The target is an HTH arsR-type domain-containing protein from Chloroflexota.

Target sequence: MPYSTFPSQRSAAIAHALSHPVRVEIISLLGNTELTVGEITERLARPQANISQHLAILREVNLVEATRDGMSVSYRLSSSAVTTLLELLNQLAKQIPAEGFTRRGRGRRRGSGKGQGQGRRRQE

Starting nanobody binder, numbered sequentially along the chain: QVQLVESGGGLVQPGGRLRLSCAASGFTDSIALMQWYRQSPGTERELVAAIFILIGSTDYGDSVKGRFTISRDNAKTTVYLEMNSLKPEDTATYYCSANAGRDRYWGRGTQVTVSS

Structure prediction before any mutation:
């Protein structure tokens, strides 16, 4: 039995899952292929626990699927429609003025930094 | 054959500028992410800049942020690294990397030397 619920509740849950830049990066990286958590972590240069938490959020709304492949877990997008949605979001971002969004200067090299209160790993 | 070909390296004075190019060809899978890395002798490769090809989102290493800009052509087959306000510590071999399908690919590198 599907779930759901009113279409607006389902759409809102999906939009909420896409509301973090790291989750947009994961979706963009996955594209039409599948990658393990280790591969995603290495390519995005972010902590594995952080990537795993974002993948869990995406999986909760079925935007990604996990498949066990031996001793590792691989992820892929659940539908090509996710890629189409991302393309449309990118088009909107280009058309709508970015004032305020880009005012704060540069982010961190790891890209995890816009999260408020999240500790940074520093290697000195 | 899959190829990543870097160009645009050279010798430049401190404070100068260079533009690196990385031309991608022969890919059968869509390229999701392209990156610039650099390496000096005796060090590990360091991520310099990244661009997600579909959405155009970019990210930079702390040591180059504000000075370097990664961009792509409209065909999404060539990425560039605009390097401004160059410093001697930017001297390195610069490598292009591409993530396509399940694989990561590397170019052969181009040398950048910042010296008086």
């Amino acid at each position: 039995m599907p779930y759901s619920t009113f279409p607006s509740q389902r759409s809102a849950a999906i939009a909420h899952a896409l509301s973090h830049p790291v989750r947009v990066e994961i979706i963009s990286l996955l594209g039409n292929t599948e990658l393990t958590v280790g591969e995603i972590t290495e390519r995005l240069a972010r902590p594995q626990a952080n990537i795993s938490q974002h993948l869990a959020i995406l999986r909760e709304v079925n935007l990604v699927e996990a498949t066990r492949d031996g001793m590792s877990v691989s992820y892929r997008l659940s539908s090509s429609a996710v890629t189409t949605l991302l393309e449309l979001l990118n088009q909107l971002a280009k058309q709508i003025p970015a004032e305020g969004f880009t005012r704060r200067g540069r982010g961190r090299r790891r890209g995890s930094g816009k999260g408020q209160g999240q500790g940074r790993r520093r290697q000195e | 054959q899959v190829q990543l070909v870097e160009s645009g390296g050279g010798l430049v004075q401190p404070g100068g500028r260079l533009r690196l190019s990385c031309a991608a060809s022969g890919f059968t899978d869509s390229i999701a992410l392209m990156q610039w890395y650099r390496q000096s002798p005796g060090t590990e490769r360091e991520l310099v800049a990244a661009i997600f090809i579909l959405i155009g989102s970019t990210d930079y290493g702390d040591s180059v942020k504000g000075r370097f800009t990664i961009s792509r052509d409209n065909a999404k087959t060539t990425v560039y690294l605009e390097m401004n306000s160059l410093k001697p510590e930017d001297t390195a071999t610069y490598y292009c990397s591409a993530n396509a399908g399940r694989d990561r690919y590397w170019g052969r590198g181009t040398q950048v030397t910042v010296s008086s």

All structures and binding effects here are inferred by computation rather than observed.

## Design 1

If you try Leu33Met and Ile55Leu in the starting binder, what do you anticipate for binding?

Prediction: A large decline. In the parent, CDR1's Leu33 packs against target Leu29, and CDR2's Ile55 against target Val24 and Leu86. Both replacements stay hydrophobic, yet no reliable complex emerges. Shape may matter, though neither change can be singled out. The starting binder remains the parent.

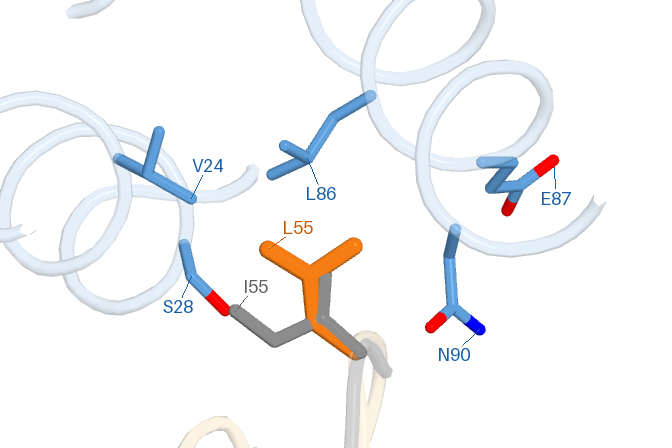
Ile55Leu laid onto the parent's pose near target Val24 and Leu86, with the old side chain gray, the new one orange and target residues blue. Only one of the repeated predictions is pictured each time, with dashes for its possible hydrogen bonds; the text goes by what most predictions agree on, which may be fewer bonds.

## Design 2

Is binding lower or higher after Phe52Leu and Gly101Tyr?

Prediction: Much lower. The binder's Phe52, in CDR2, rests against target Glu25 and Leu44, while CDR3's Gly101 only grazes target Thr33. The variant cannot be placed with confidence. Leucine may cover too little surface, or tyrosine may crowd the loop. Both are dropped.

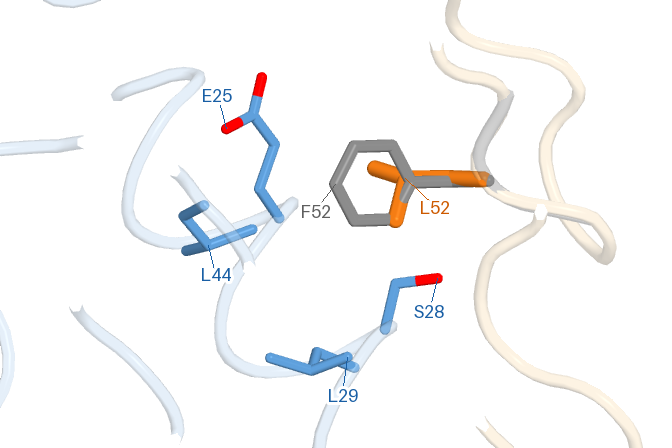
Phe52Leu on the parent's pose, near target Glu25, Leu29 and Leu44.

## Design 3

Consider Asp59Tyr in CDR2. Is it worth making?

Prediction: Probably not; binding falls steeply. The binder's Asp59 just brushes target Arg46, and with tyrosine the pose becomes uncertain. So faint a contact does not explain the loss, though the ring may be too bulky here. The parent stands.

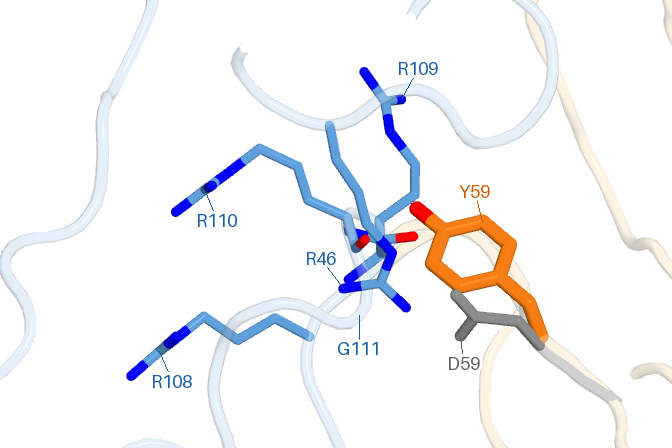
Asp59Tyr on the parent's pose, near target Arg46.

## Design 4

After Asp59Gly and Arg102Gln, does binding go down?

Prediction: Yes, a long way. Beyond the marginal contact at 59, the binder gives up CDR3's Arg102, which forms a salt bridge with target Glu34 and hydrogen-bonds to its backbone and to target Arg43. No dependable pose remains. Losing the charge is a plausible cause, though glycine may also loosen CDR2. Neither is kept.

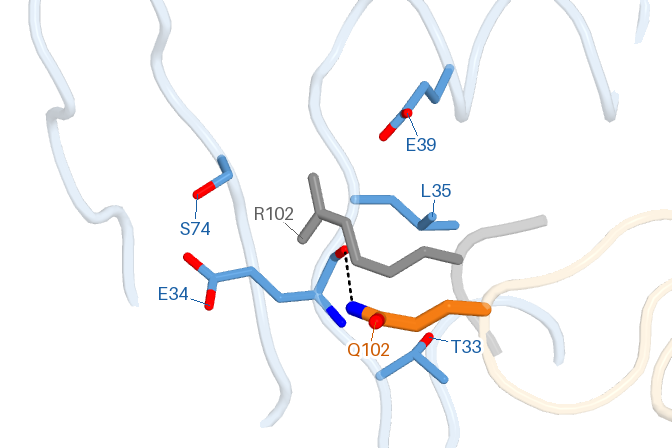
Arg102Gln with target Thr33, Glu34 and Glu39.

## Design 5

What outcome would you expect from Gln35Tyr in CDR1?

Prediction: A large decline. The binder's Gln35 hydrogen-bonds to the backbone of target Arg43, and the variant has no trustworthy placement. In this parent, a rigid ring may be unable to replace that flexible link. Glutamine stays.

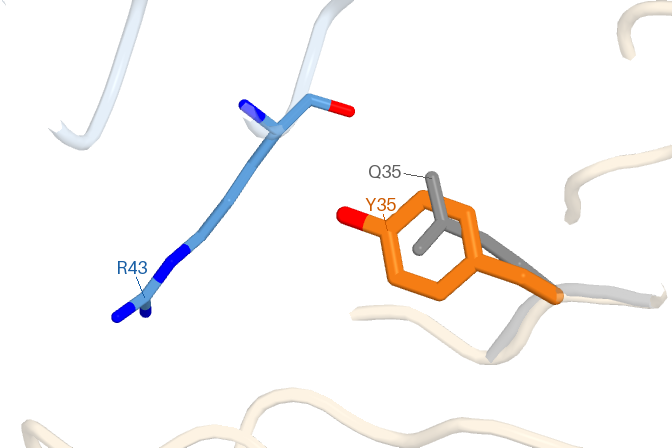
Gln35Tyr on the parent's pose, beside target Arg43.

## Design 6

Do Leu33Met and Asn99Trp leave binding lower or higher?

Prediction: Higher. The binder's Met33 keeps leucine's contact with target Leu29 and also reaches target Arg43. In CDR3, Asn99 packed on both and hydrogen-bonded to Arg43; Trp99 instead lies against target Glu42 and Arg43, whose long side chains plausibly suit a broad ring.

The pose shifts. Among other adjustments, binder Gly101 gains a backbone hydrogen bond to Arg43, while binder Gln35 and Leu54 lose their hydrogen bonds and Arg104 its salt bridge. The pair shares the credit and gives the new parent.

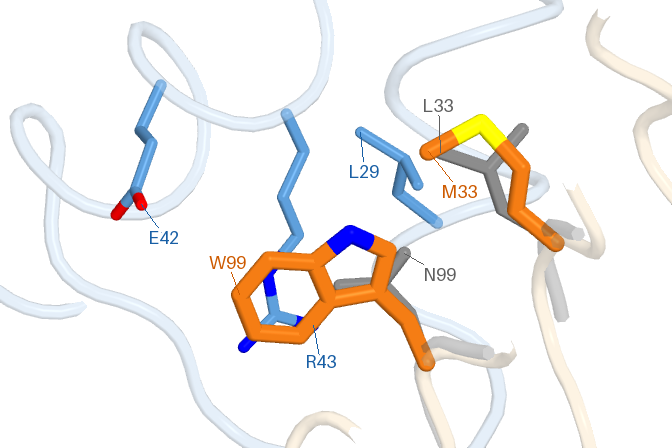
Leu33Met and Asn99Trp with target Leu29, Glu42 and Arg43.

## Design 7

Are Ser57Asp and Asp59Asn, both in CDR2, worth trying?

Prediction: Probably, yes; binding improves. The binder's Ser57 hardly reached target Glu25, whereas Asp57 packs against it despite their like charges. Position 59 has no lasting contact before or after. These contacts explain little, but the pose moves, bringing binder Ile55 onto target Glu25 and Ser28 and taking binder Met33 off target Arg43. Both changes carry forward.

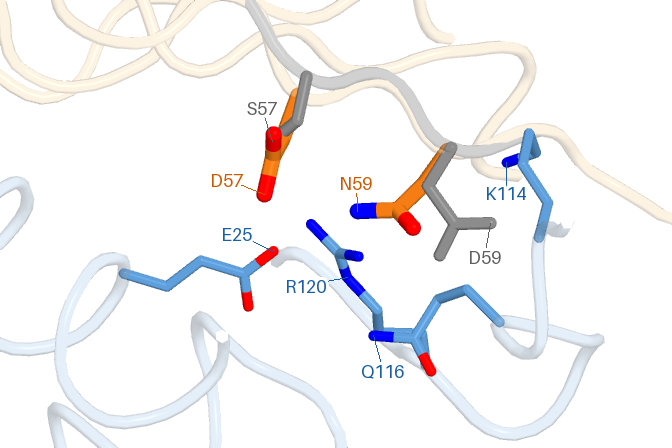
Asp59Asn and Ser57Asp with target Glu25, the old binder laid onto the new pose.

## Design 8

With Gly101Arg and Arg104Glu in CDR3, does binding drop?

Prediction: Yes, sharply. In this parent, Gly101 only skims target Thr33 and Arg43, and Arg104 has no persistent partner. The variant yields no convincing complex. Lost contacts hardly account for that; perhaps the loop needs glycine's flexibility, or the rearranged charges are unfavorable. Both are discarded.

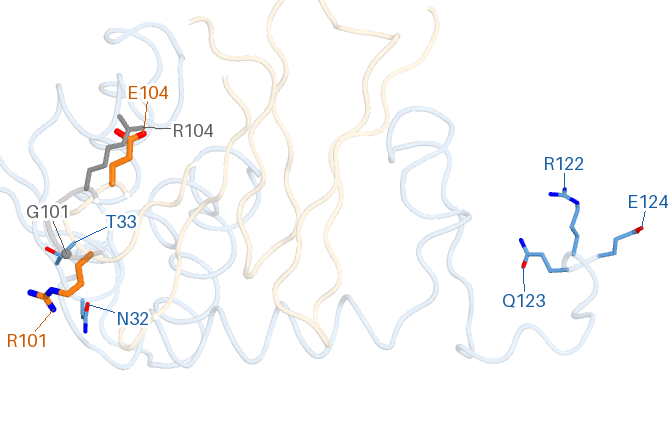
Gly101Arg and Arg104Glu with target Asn32 and Thr33.

## Design 9

If you try Arg102Ser and Arg104Asn, what happens to binding?

Prediction: A large decline. The binder's Arg102 now hydrogen-bonds to target Ser74 and the Glu34 backbone, and forms a salt bridge with target Glu39; Arg104 holds nothing steadily. The variant finds no secure pose, plausibly because two short, neutral residues serve this acidic patch poorly. The arginines stay.

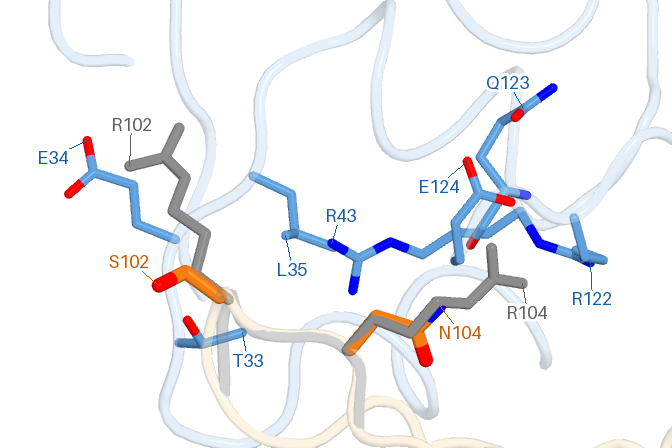
Arg102Ser and Arg104Asn on the parent's pose, near target Glu34 and Arg43.

## Design 10

In the current parent, is binding lower or higher after Gln35Tyr?

Prediction: Higher. The binder's Gln35 no longer has a steady contact. Tyr35 restores the hydrogen bond to the backbone of target Arg43 and packs against Arg43 and Ala45. As the pose adjusts, binder framework residue Leu47 meets target Ala45, and binder Asn59 meets target Arg46.

This is the very change that fares badly in design 5, so the intervening changes presumably make room for the ring. Tyr35 joins the parent.

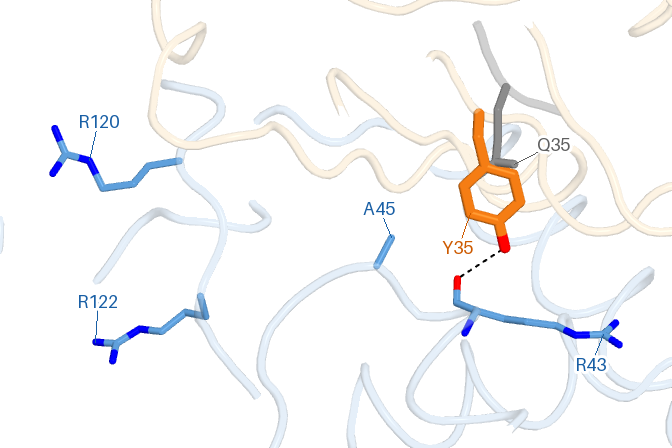
Gln35Tyr with target Arg43 and Ala45.

## Design 11

What about Asp29Ser and Ile55Leu: are they worth it?

Prediction: Probably, yes; binding gains. Binder position 29, in CDR1, only grazes target Asn32 either way. Leu55 keeps isoleucine's contacts with target Val24 and Glu25 and adds Ser28. Nearby, binder Phe52 trades target Leu44 for Ser28 and Leu29, and binder Leu54 packs on target Asn90.

Leucine's branching may fit this helix better in the present pose, although removing the charge at 29 could also help. This becomes the parent.

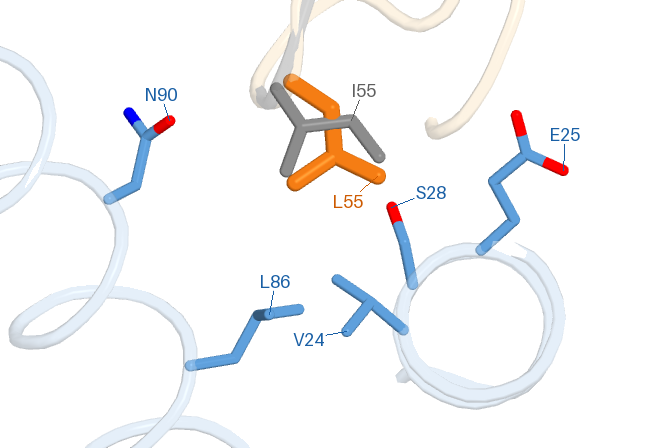
Ile55Leu with target Val24, Glu25 and Ser28.

## Design 12

After Asp57Tyr and Trp99Asp, does binding go down?

Prediction: Yes, greatly. Replacing binder Asp57 removes a like charge beside target Glu25, but binder Trp99 surrenders its packing on target Glu42 and Arg43. No credible pose results. A small acid near Glu42 seems a poor substitute for the ring, though the tyrosine may contribute. The parent is unchanged.

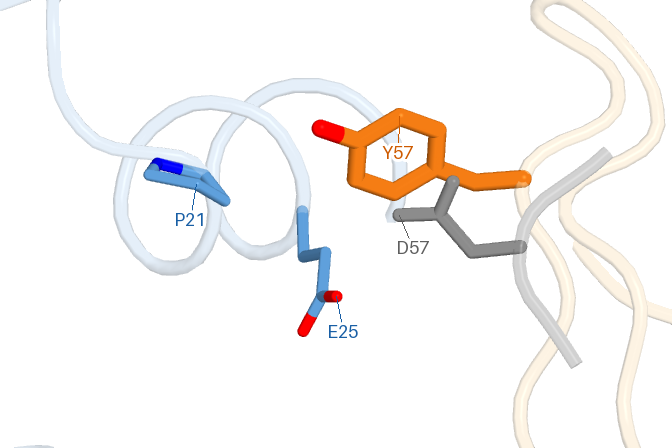
Asp57Tyr with target Pro21 and Glu25.

## Design 13

What would you anticipate from Met33Leu with Arg104Gln?

Prediction: A large decline. The binder's Met33 packs on target Leu29, whereas Leu33 sits against target Arg43. Binder Arg104 forms a salt bridge with target Glu42 in this parent, and glutamine holds no partner. Binder Tyr35 and Leu47 also leave target Ala45. Either the lost charge or the rearranged packing could be responsible, and neither change is kept.

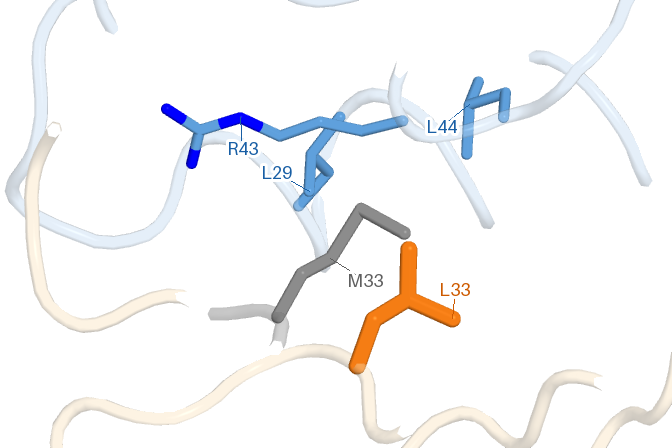
Met33Leu with target Leu29, Arg43 and Leu44.

## Design 14

Is binding lower or higher with Leu55Phe and Arg102Val?

Prediction: Far lower. The binder's Phe55 keeps target Val24 but exchanges Glu25 and Ser28 for Asn90. Binder Arg102 bonded to the backbone of target Glu34 and formed salt bridges with target Glu39 and Asp69; valine, short and uncharged, scarcely reaches the surface. That looks like the larger loss, though it is not isolated. The parent stays.

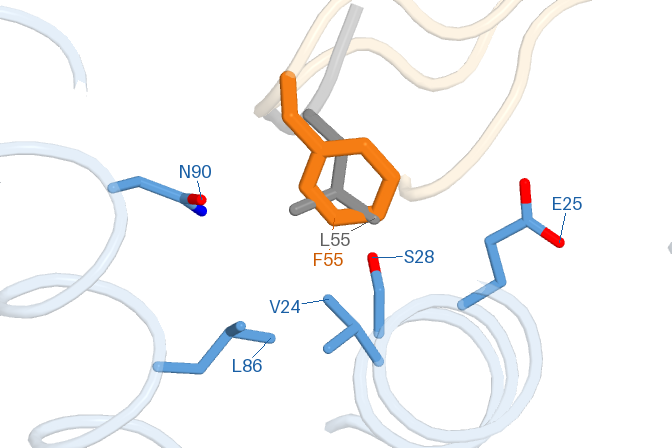
Leu55Phe with target Val24, Glu25, Ser28 and Asn90.

## Design 15

Would Asn59Asp and Arg102Ile be worthwhile?

Prediction: Probably not; binding falls heavily. The binder's Asn59 now hydrogen-bonds to the backbone of target Leu44 and packs on target Arg46. Aspartate lacks its side-chain hydrogen-bond donor, and isoleucine cannot form Arg102's salt bridges. Either could explain why the pose becomes unreliable. Both are set aside.

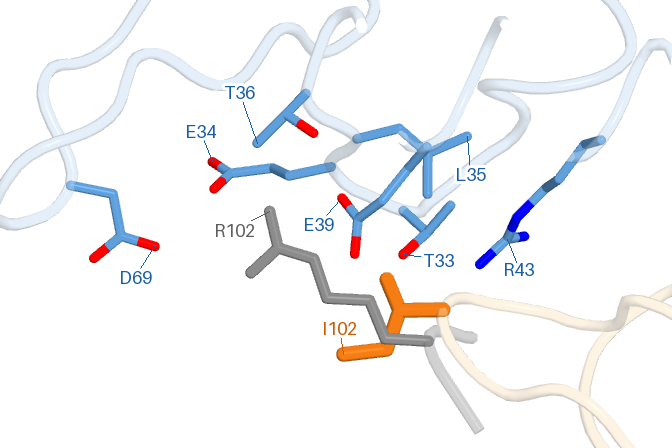
Arg102Ile on the parent's pose, near target Glu34, Glu39 and Asp69.

## Design 16

Does binding go down if Asn59Asp is paired with Arg102Pro?

Prediction: Yes, by a wide margin. The same binder contacts are at stake, proline also constrains CDR3's backbone, and again no firm placement appears. Since Asp59 is shared with design 15, the two positions' effects remain entangled. Neither change carries forward.

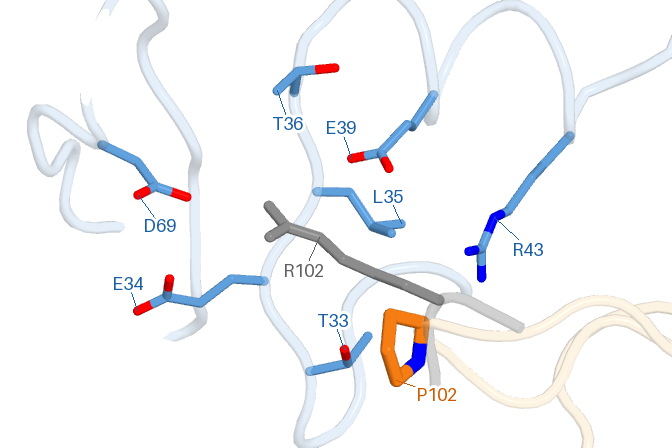
Arg102Pro on the parent's pose, near target Glu34, Glu39 and Asp69.

## Design 17

If you try Ala50Gly and Phe52Trp in CDR2, what do you expect?

Prediction: A large decline. The binder's Ala50 lightly touches target Ala45, while Phe52 nestles against target Glu25, Ser28 and Leu29. The variant's position is left unresolved. Tryptophan may be too large, or glycine may weaken the supporting strand. The parent is retained.

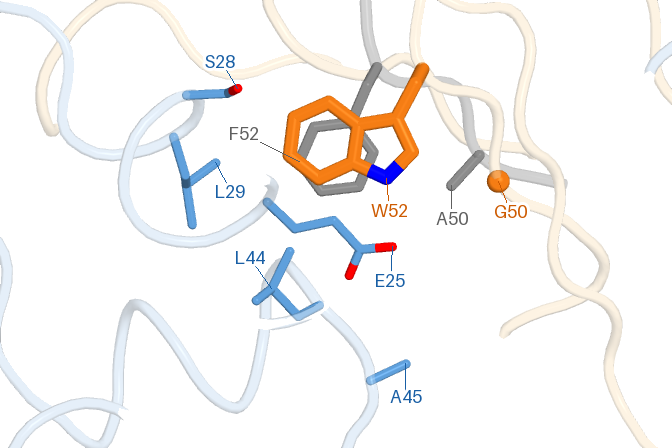
Phe52Trp and Ala50Gly with target Glu25, Ser28, Leu29 and Ala45.

## What this target wants

Design 11 is the best overall, with a confidently modelled interface and far better predicted binding than the start. It carries Asp29Ser, Leu33Met, Gln35Tyr, Ile55Leu, Ser57Asp, Asp59Asn and Asn99Trp.

Final sequence: QVQLVESGGGLVQPGGRLRLSCAASGFTSSIAMMYWYRQSPGTERELVAAIFILLGDTNYGDSVKGRFTISRDNAKTTVYLEMNSLKPEDTATYYCSAWAGRDRYWGRGTQVTVSS

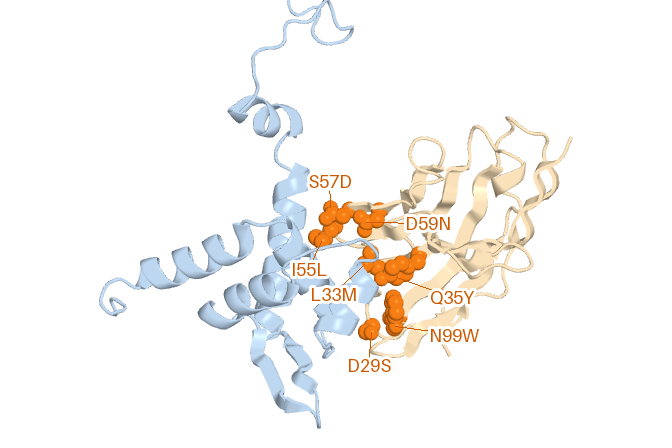
The final complex, target pale blue and binder pale orange, with side chains that differ from the start as orange spheres.

The predictions favor hydrophobic binder side chains along the target helix from Val24 to Leu29: Met33, Phe52 and Leu55, with Leu54 reaching target Leu86, Glu87 and Asn90. Around target Glu42 to Arg46, they favor the binder's aromatic Trp99 and Tyr35, with backbone hydrogen bonds involving Tyr35, Asn59 and Gly101. They also favor long, positive side chains in CDR3: Arg102 facing target Glu39 and Asp69, and Arg104 facing target Glu42.

They weigh against replacing either arginine, resizing Phe52, enlarging Gly101 or putting an acid at 99, although each of these is seen only alongside a second change. Tyrosine at 59 is disfavored on its own in the starting binder, and tyrosine at 35 is favored only once the surrounding interface has changed.